# Side-chain changes in a minibinder against RghR

The target is the HTH-type transcriptional repressor RghR, from the Bacteroidota/Chlorobiota group.

Target sequence: MTKETFGEYIRRLREERNLPLRKVAAQLDVDTSTLSKVERGERPMSIDYLKPLSQILKIDYKELQVRFLADSINANYGKLEYLEDGLDEVINQIKKNKK

Starting binder: SLDFLKKHLKQAEEIEKEAEEKLDPENEDVQHLGLIISAVKIIILAMLNKFENLIEDGGVSEEELERMMARSRRISERYIRELREDLEELKAQQ

Structure prediction before any mutation:
Amino acid sequence: MTKETFGEYIRRLREERNLPLRKVAAQLDVDTSTLSKVERGERPMSIDYLKPLSQILKIDYKELQVRFLADSINANYGKLEYLEDGLDEVINQIKKNKK
Amino acid sequence: SLDFLKKHLKQAEEIEKEAEEKLDPENEDVQHLGLIISAVKIIILAMLNKFENLIEDGGVSEEELERMMARSRRISERYIRELREDLEELKAQQ
């Protein structure tokens, strides 16, 4: 499996659905060039577009959020030596909040 | 090799599917398990991205990379084991 950025994942999903880039950009109310850069991994996607994009692509919103967050964490914090320890702490906190 | 993370991701996805098929989605404990599963998937994907970049960039020694991967393997194995235990516990309660 080749390495795929979040933007490339979005582009693959869009192309599989035969959706023109300009149509998706118009529905998101963003410039076509901006969406093109996001798909190529040259520009980060705003979180405000996740929900509309899930509706446009007809994909599970939860799955889209999961993929976006994983990519964002690595892009912003991947160089932190103890990133994995910090993420492990988040899971432990989630487990403790079992109410 | 990053095959262990891809395997663990698939296992998390299988656990998620089983929970959705066999457990009551209105049960608060089932909803909580779903949140934990999502967090585990995010972490495994982030680990995959991190190690793929390290391998491509070559910025760490092979020994250091191997040590980092061994630690991540132990962590992700524990996550999968605990998810399975939680799933089976909830199945037994209903």
């Amino acid at each position: 499996m080749t390495k795929e950025t979040f933007g490339e994942y979005i582009r693959r999903l869009r192309e599989e659905r035969n959706l023109p880039l300009r149509k998706v950009a118009a529905q998101l109310d963003v410039d076509t060039s901006t969406l093109s850069k996001v798909e190529r991994g040259e520009r980060p996607m705003s979180i405000d577009y996740l929900k509309p994009l899930s509706q446009i692509l007809k994909i599970d919103y939860k799955e889209l959020q999961v993929r976006f967050l994983a990519d964002s964490i690595n892009a912003n914090y991947g160089k932190l030596e103890y990133l994995e320890d910090g993420l492990d702490e988040v899971i432990n906190q989630i487990k403790k909040n079992k109410k | 090799s990053l095959d262990f993370l891809k395997k663990h991701l698939k296992q998390a996805e299988e656990i998620e599917k089983e929970a959705e098929e066999k457990l009551d989605p209105e049960n608060e404990d089932v909803q909580h398990l779903g949140l934990i599963i999502s967090a585990v998937k995010i972490i495994i994907l982030a680990m995959l991205n991190k190690f793929e970049n390290l391998i491509e960039d070559g910025g760490v020694s092979e020994e250091e990379l191997e040590r980092m991967m061994a630690r991540s393997r132990r962590i992700s194995e524990r996550y999968i084991r605990e998810l399975r235990e939680d799933l089976e516990e909830l199945k037994a309660q209903q």

All structures and effects on binding described here are computed predictions, not measurements.

## 1. K6G

The first mutant, K6G, comes out ahead of the starting design in the prediction and becomes the reference for the next mutation. Neither lysine nor glycine at this spot in the binder's first helix keeps a steady contact with the target. Elsewhere, binder Arg71 gains a salt bridge to target Glu84, while binder Ile42 loses contact with target Val66 and Ala70. These mixed shifts do not clearly explain the gain.

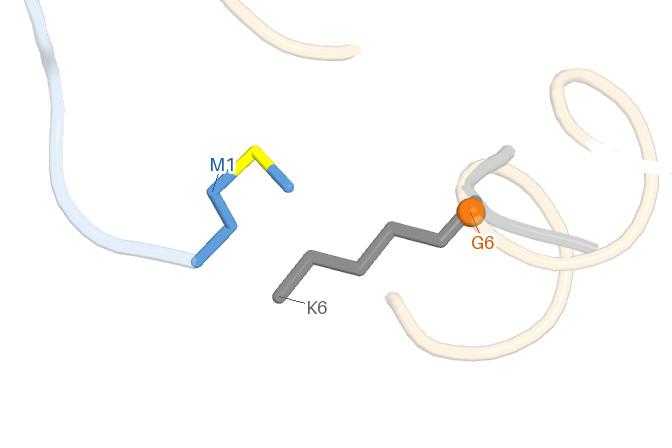
Binder mutation K6G and target Met1, with the old residue in gray, the new one in orange and the target in blue. Dashes in these pictures mark polar contacts in a single prediction; the text counts only contacts that most of the models share.

## 2. N53Q

Predicted binding is weaker with N53Q, so the reference keeps Asn53. From the binder's second helix, this asparagine forms a hydrogen bond with target Lys3. Glutamine carries the same amide one carbon farther out and makes no lasting target contact, which suggests that the bond depends on the shorter reach.

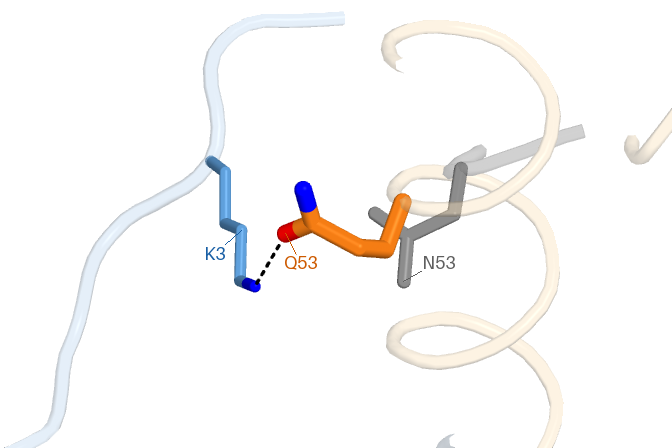
Binder mutation N53Q, shown with target Lys3.

## 3. S38E

S38E is expected to reduce affinity and is not kept. Ser38, in the binder's second helix, only grazes target Lys62 and Val66. Glutamate lies against Lys62 and forms a salt bridge with it, but binder His32 and Leu35 both lose their packing against target Ile94. The larger side chain may shift the helix, costing more than the new charge pair returns.

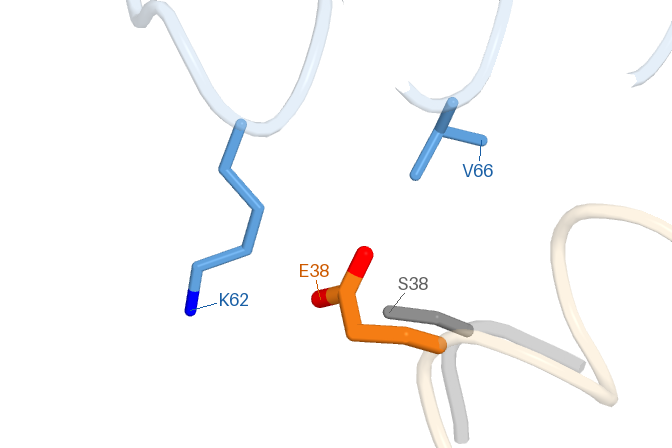
Binder mutation S38E, shown with target Lys62 and Val66.

## 4. E16R

E16R comes out far behind the reference in the prediction and is dropped. Glu16, in the binder's first helix, forms a salt bridge with target Lys62, whereas arginine pairs with target Asp60. Salt bridges are evidently not interchangeable here. A plausible reason is that the reversal takes a partner away from Lys62 and puts another positive charge in its neighborhood.

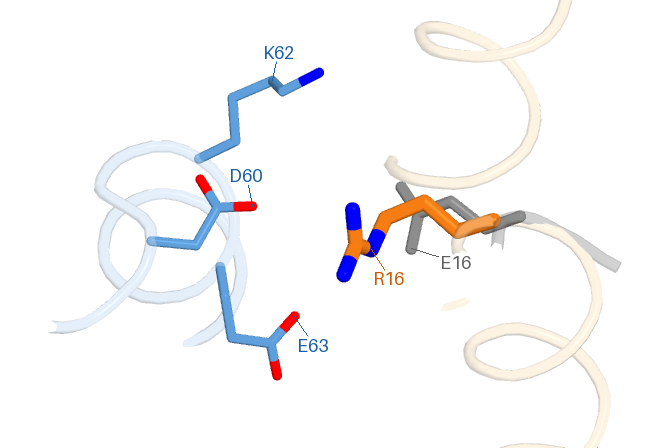
Binder mutation E16R, shown with target Asp60, Lys62 and Glu63.

## 5. I75R

I75R is predicted to strengthen binding, and it joins K6G in the reference. Ile75, in the binder's third helix, has no consistent contact with the target. Arginine rests against target Glu84 and Asp88 and forms salt bridges with both, as well as with Asp85, although binder Arg71 gives up its own bridge to Glu84. This acidic stretch of target helix probably suits a polar partner better than a hydrocarbon side chain.

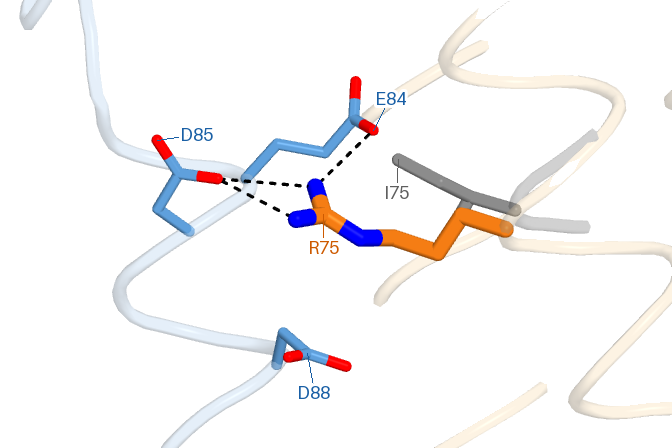
Binder mutation I75R, shown with target Glu84, Asp85 and Asp88.

## 6. H32E

Predicted affinity is about the same with H32E, and the reference stands. His32, in the binder's second helix, forms a hydrogen bond to the backbone of target Ile94 and sits against Ile94, Lys95 and Lys98. Glutamate stays in contact with Ile94 and Lys98 but loses the hydrogen bond. A new contact between binder Ile36 and target Ile94 may help offset that loss.

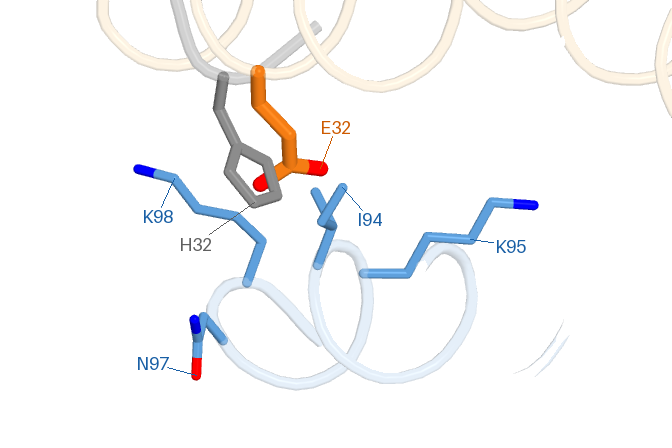
Binder mutation H32E, shown with target Ile94, Lys95, Asn97 and Lys98.

## 7. S38L

With S38L, predicted binding is much weaker, so the binder keeps Ser38. Leucine turns serine's glancing contact with target Val66 into real packing, which would ordinarily look helpful. Yet a charged and a hydrophobic replacement have now both fallen behind, and both are larger than serine. Limited room is the likeliest shared cause, though the contacts alone do not explain the size of this drop.

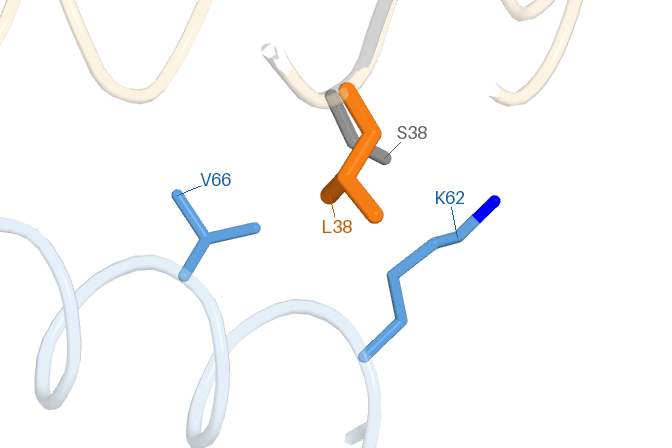
Binder mutation S38L, shown with target Lys62 and Val66.

## 8. E52D

E52D comes out level with the reference in the prediction and is not carried forward. Glu52, late in the binder's second helix, leans against target Lys3, and the shorter aspartate does too. With the negative charge and the contact both preserved, side-chain length seems to matter little here.

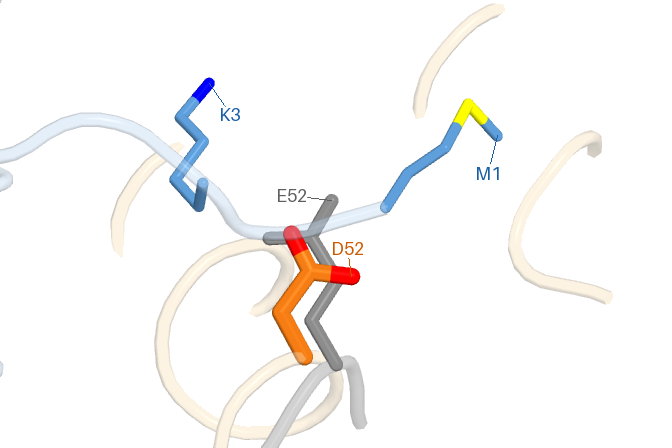
Binder mutation E52D, shown with target Met1 and Lys3.

## 9. A46V

A46V is expected to enhance affinity, and the reference now carries it along with K6G and I75R. Ala46, in the binder's second helix, only just reaches target Asn74 and Leu87. Valine nestles against target Leu83 and Leu87, and nearby binder Ile43 gains a contact with target Asp88. The added methyl groups probably fill hydrophobic space that alanine leaves open.

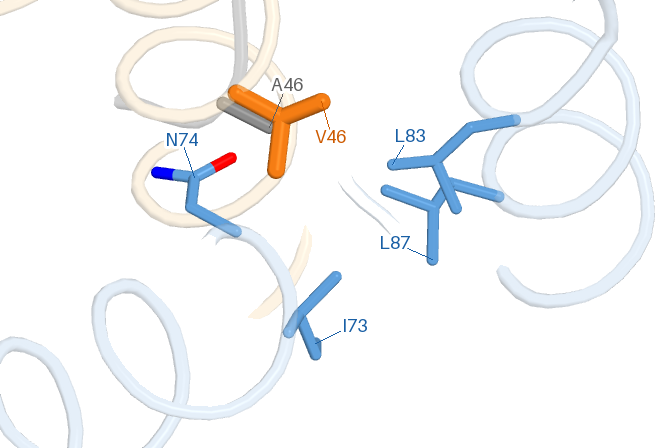
Binder mutation A46V, shown with target Ile73, Asn74, Leu83 and Leu87.

## 10. L35V

L35V leaves predicted binding essentially unchanged, so Leu35 stays in the binder's second helix. Leucine and valine both touch target Ile94. The smaller, branched side chain apparently supplies enough nonpolar surface to maintain this contact, without adding any advantage.

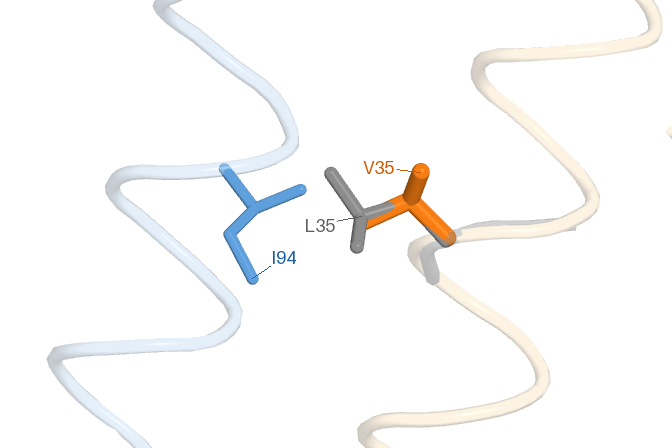
Binder mutation L35V, shown with target Ile94.

## 11. R75N

The R75N mutant ties with the reference in the prediction, and Arg75 is retained. In place of arginine's salt bridges to target Glu84, Asp85 and Asp88, asparagine makes a hydrogen bond to Glu84, while binder Arg71 picks up a bridge to Asp85. The earlier gain over isoleucine may therefore not require a positive charge at position 75. A polar group that reaches Glu84 could be enough when a neighboring arginine can help.

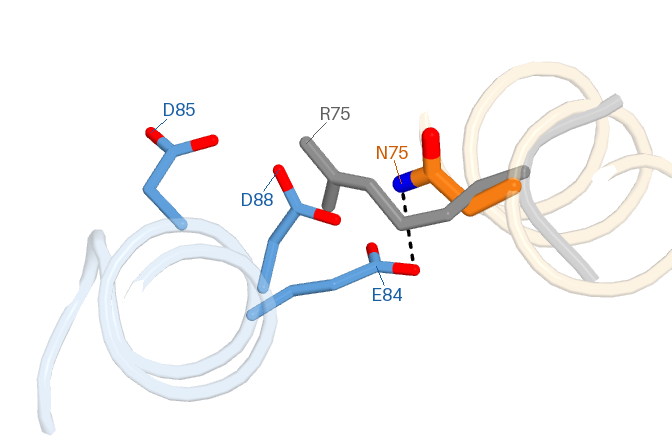
Binder mutation R75N, shown with target Glu84, Asp85 and Asp88.

## 12. A39W

A39W makes no clear difference to predicted affinity and is set aside. Ala39, in the binder's second helix, touches target Ile91, whereas tryptophan spreads across target Leu69, Leu87, Val90, Ile91 and Ile94. This hydrophobic surface appears to have room for a large ring. The contacts do not reveal why so much extra packing brings no benefit.

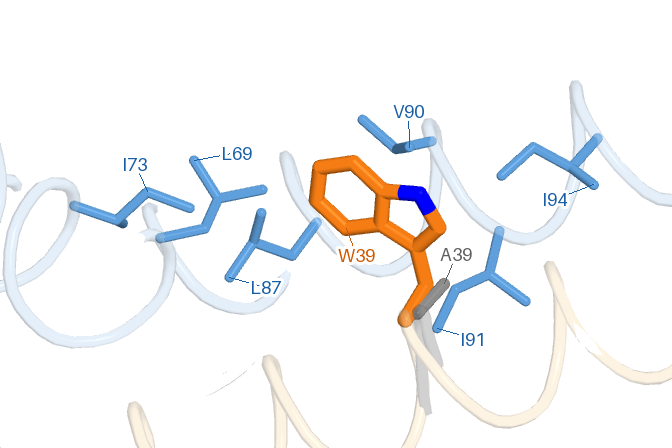
Binder mutation A39W, shown with target Leu69, Ile73, Leu87, Val90, Ile91 and Ile94.

## 13. E56D

Predicted binding holds steady with E56D, leaving the reference as it is. Glu56, near the end of the binder's second helix, forms a salt bridge with target Lys3, and aspartate preserves it. That lysine is long, flexible and on a loop, so it can probably adjust to either acid.

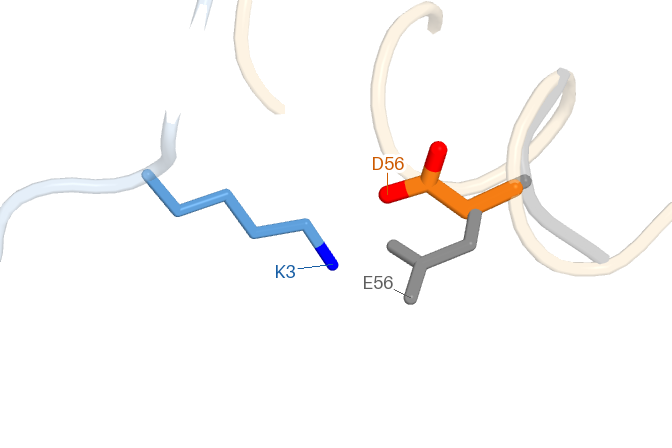
Binder mutation E56D, shown with target Lys3.

## 14. K41R

K41R is predicted neither to strengthen nor to weaken binding, and it is not adopted. Lys41, in the binder's second helix, pairs with target Glu63 and lies along target Val66, and arginine does the same. Each offers a positive tip on a long carbon stem, which likely suits an acid sitting beside a hydrophobic residue.

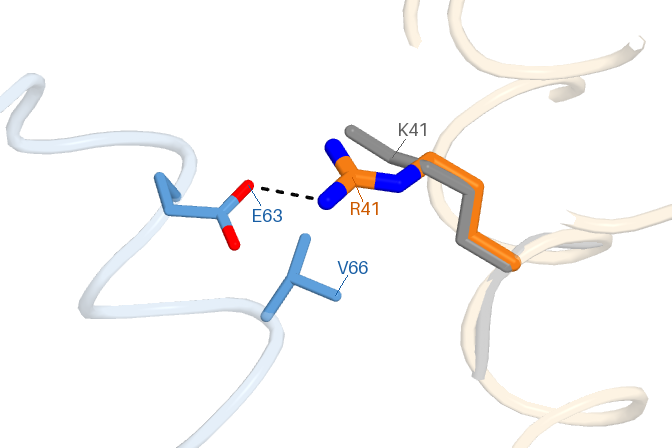
Binder mutation K41R, shown with target Glu63 and Val66.

## 15. I36W

With I36W, predicted affinity stays close to that of the reference, which keeps Ile36. This residue in the binder's second helix contacts target Lys95, and tryptophan extends the contact to Ile94. Among other shifts, binder Asp86 gains a salt bridge to target Lys98, while binder His32 and Ala39 lose their packing against target Lys95 and Ile91, respectively. The gains and losses may simply cancel.

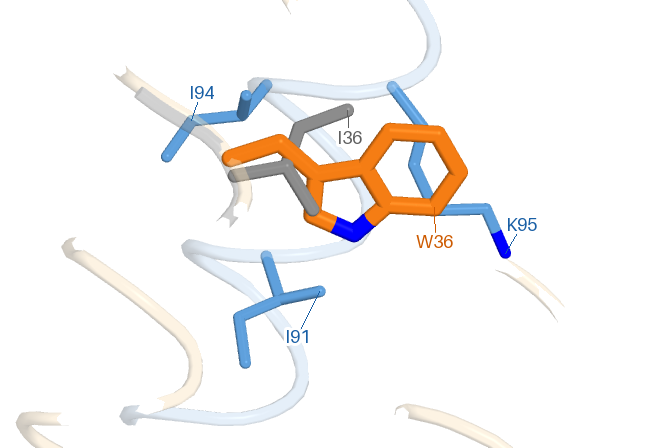
Binder mutation I36W, shown with target Ile91, Ile94 and Lys95.

## 16. N49Q

N49Q comes out about even in the prediction and is not kept. Both amides reach target Asn74 from the binder's second helix, with some reshuffling of nearby packing. The same substitution falls behind at binder position 53, perhaps because there it breaks a directional hydrogen bond, whereas here it preserves a less demanding contact.

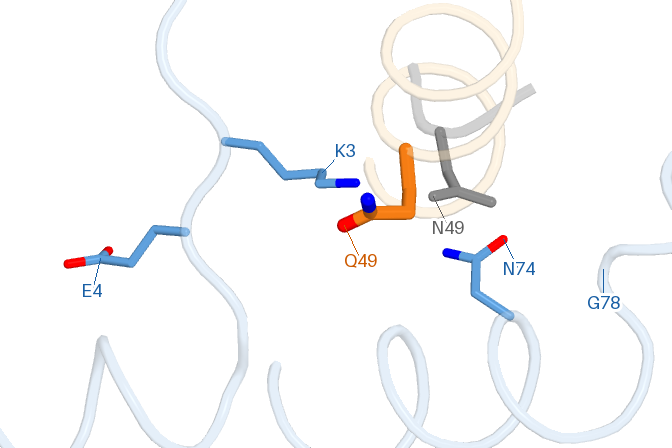
Binder mutation N49Q, shown with target Lys3, Glu4, Asn74 and Gly78.

## 17. L48D

No clear change in affinity is expected from L48D, so Leu48 remains in the binder's second helix. Leucine and aspartate both touch target Met1, at the very start of that chain. Burying a charge is usually costly, so tolerance of this swap suggests that the position is partly exposed to solvent.

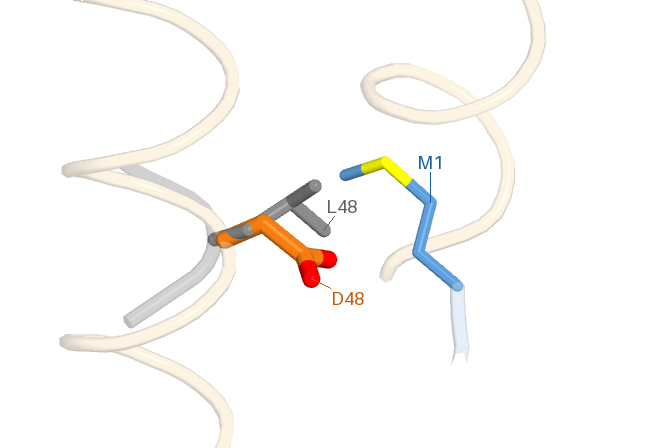
Binder mutation L48D, shown with target Met1.

## 18. D3F

D3F matches the reference in predicted binding and is left out. Neither aspartate nor phenylalanine engages the target consistently from this spot at the start of the binder's first helix. Binder Glu56 loses its salt bridge to target Lys3 at no evident cost, hinting that this pair is not essential.

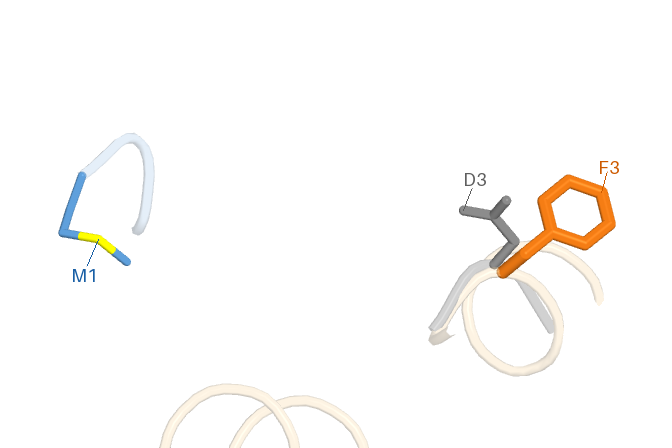
Binder mutation D3F, shown with target Met1.

## 19. D29H

Predicted affinity hardly moves with D29H, and the reference is unchanged. Asp29, early in the binder's second helix, rests against target Lys98 and forms a salt bridge with it. Histidine gives up both interactions and merely brushes target Lys99. A charge pair on the target's terminal loop is probably exposed to water and worth little.

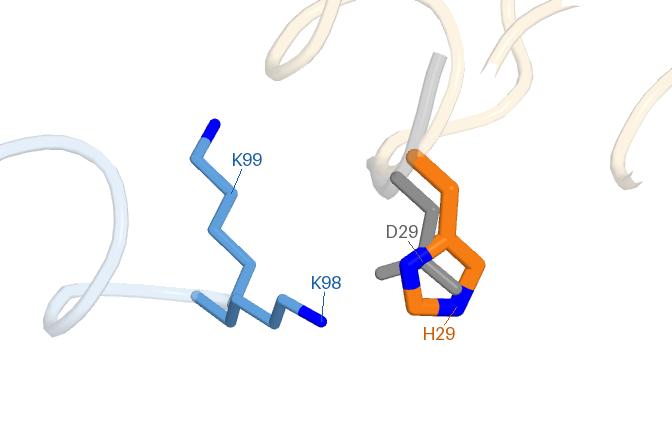
Binder mutation D29H, shown with target Lys98 and Lys99.

## What the predictions favor

The best design in the series combines K6G, I75R and A46V. It comes out far ahead of the starting binder in the prediction, and its interface is modelled with confidence.

Final binder: SLDFLGKHLKQAEEIEKEAEEKLDPENEDVQHLGLIISAVKIIILVMLNKFENLIEDGGVSEEELERMMARSRRRSERYIRELREDLEELKAQQ

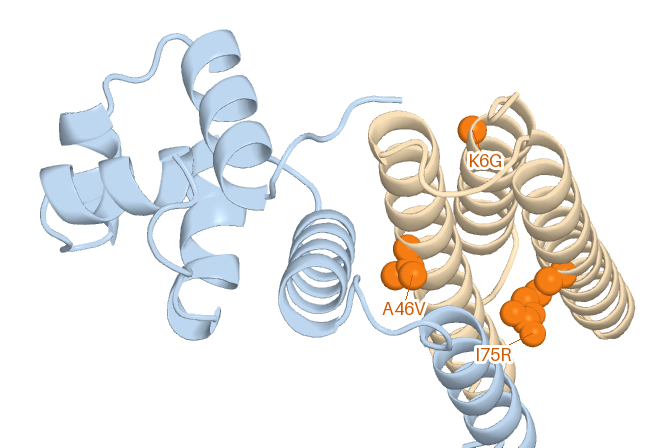
The whole final complex, with the target in pale blue, the binder in pale orange and the side chains that differ from the start as orange spheres.

The binder's second helix carries the hydrophobic center of the modelled interface, where Leu35, Ala39, Ile42, Ile43 and Val46 meet target Leu69, Ala70, Leu83, Leu87, Ile91 and Ile94. The predictions favor valine over alanine at binder position 46, but bulk is not rewarded everywhere. Tryptophan adds nothing at 36 or 39, and position 38 does best with its small serine.

Around that center, the predictions favor polar residues matched to the target's charges. On the binder, that means an acid at 16 for target Lys62, asparagine at 53 for target Lys3, and arginine or asparagine at 75 for the acidic patch around target Glu84. Lysine and arginine serve about equally well at 41, opposite target Glu63. Glycine is preferred to lysine at binder position 6, for reasons the contacts leave open, while positions 3, 29, 32, 35, 48, 49, 52 and 56 each tolerate the one substitution tried.

By these predictions, the binder changes to avoid are reversing the charge at 16, enlarging the side chain at 38 and lengthening the amide at 53. At 16 and 38, even a new salt bridge or added packing comes with weaker predicted binding.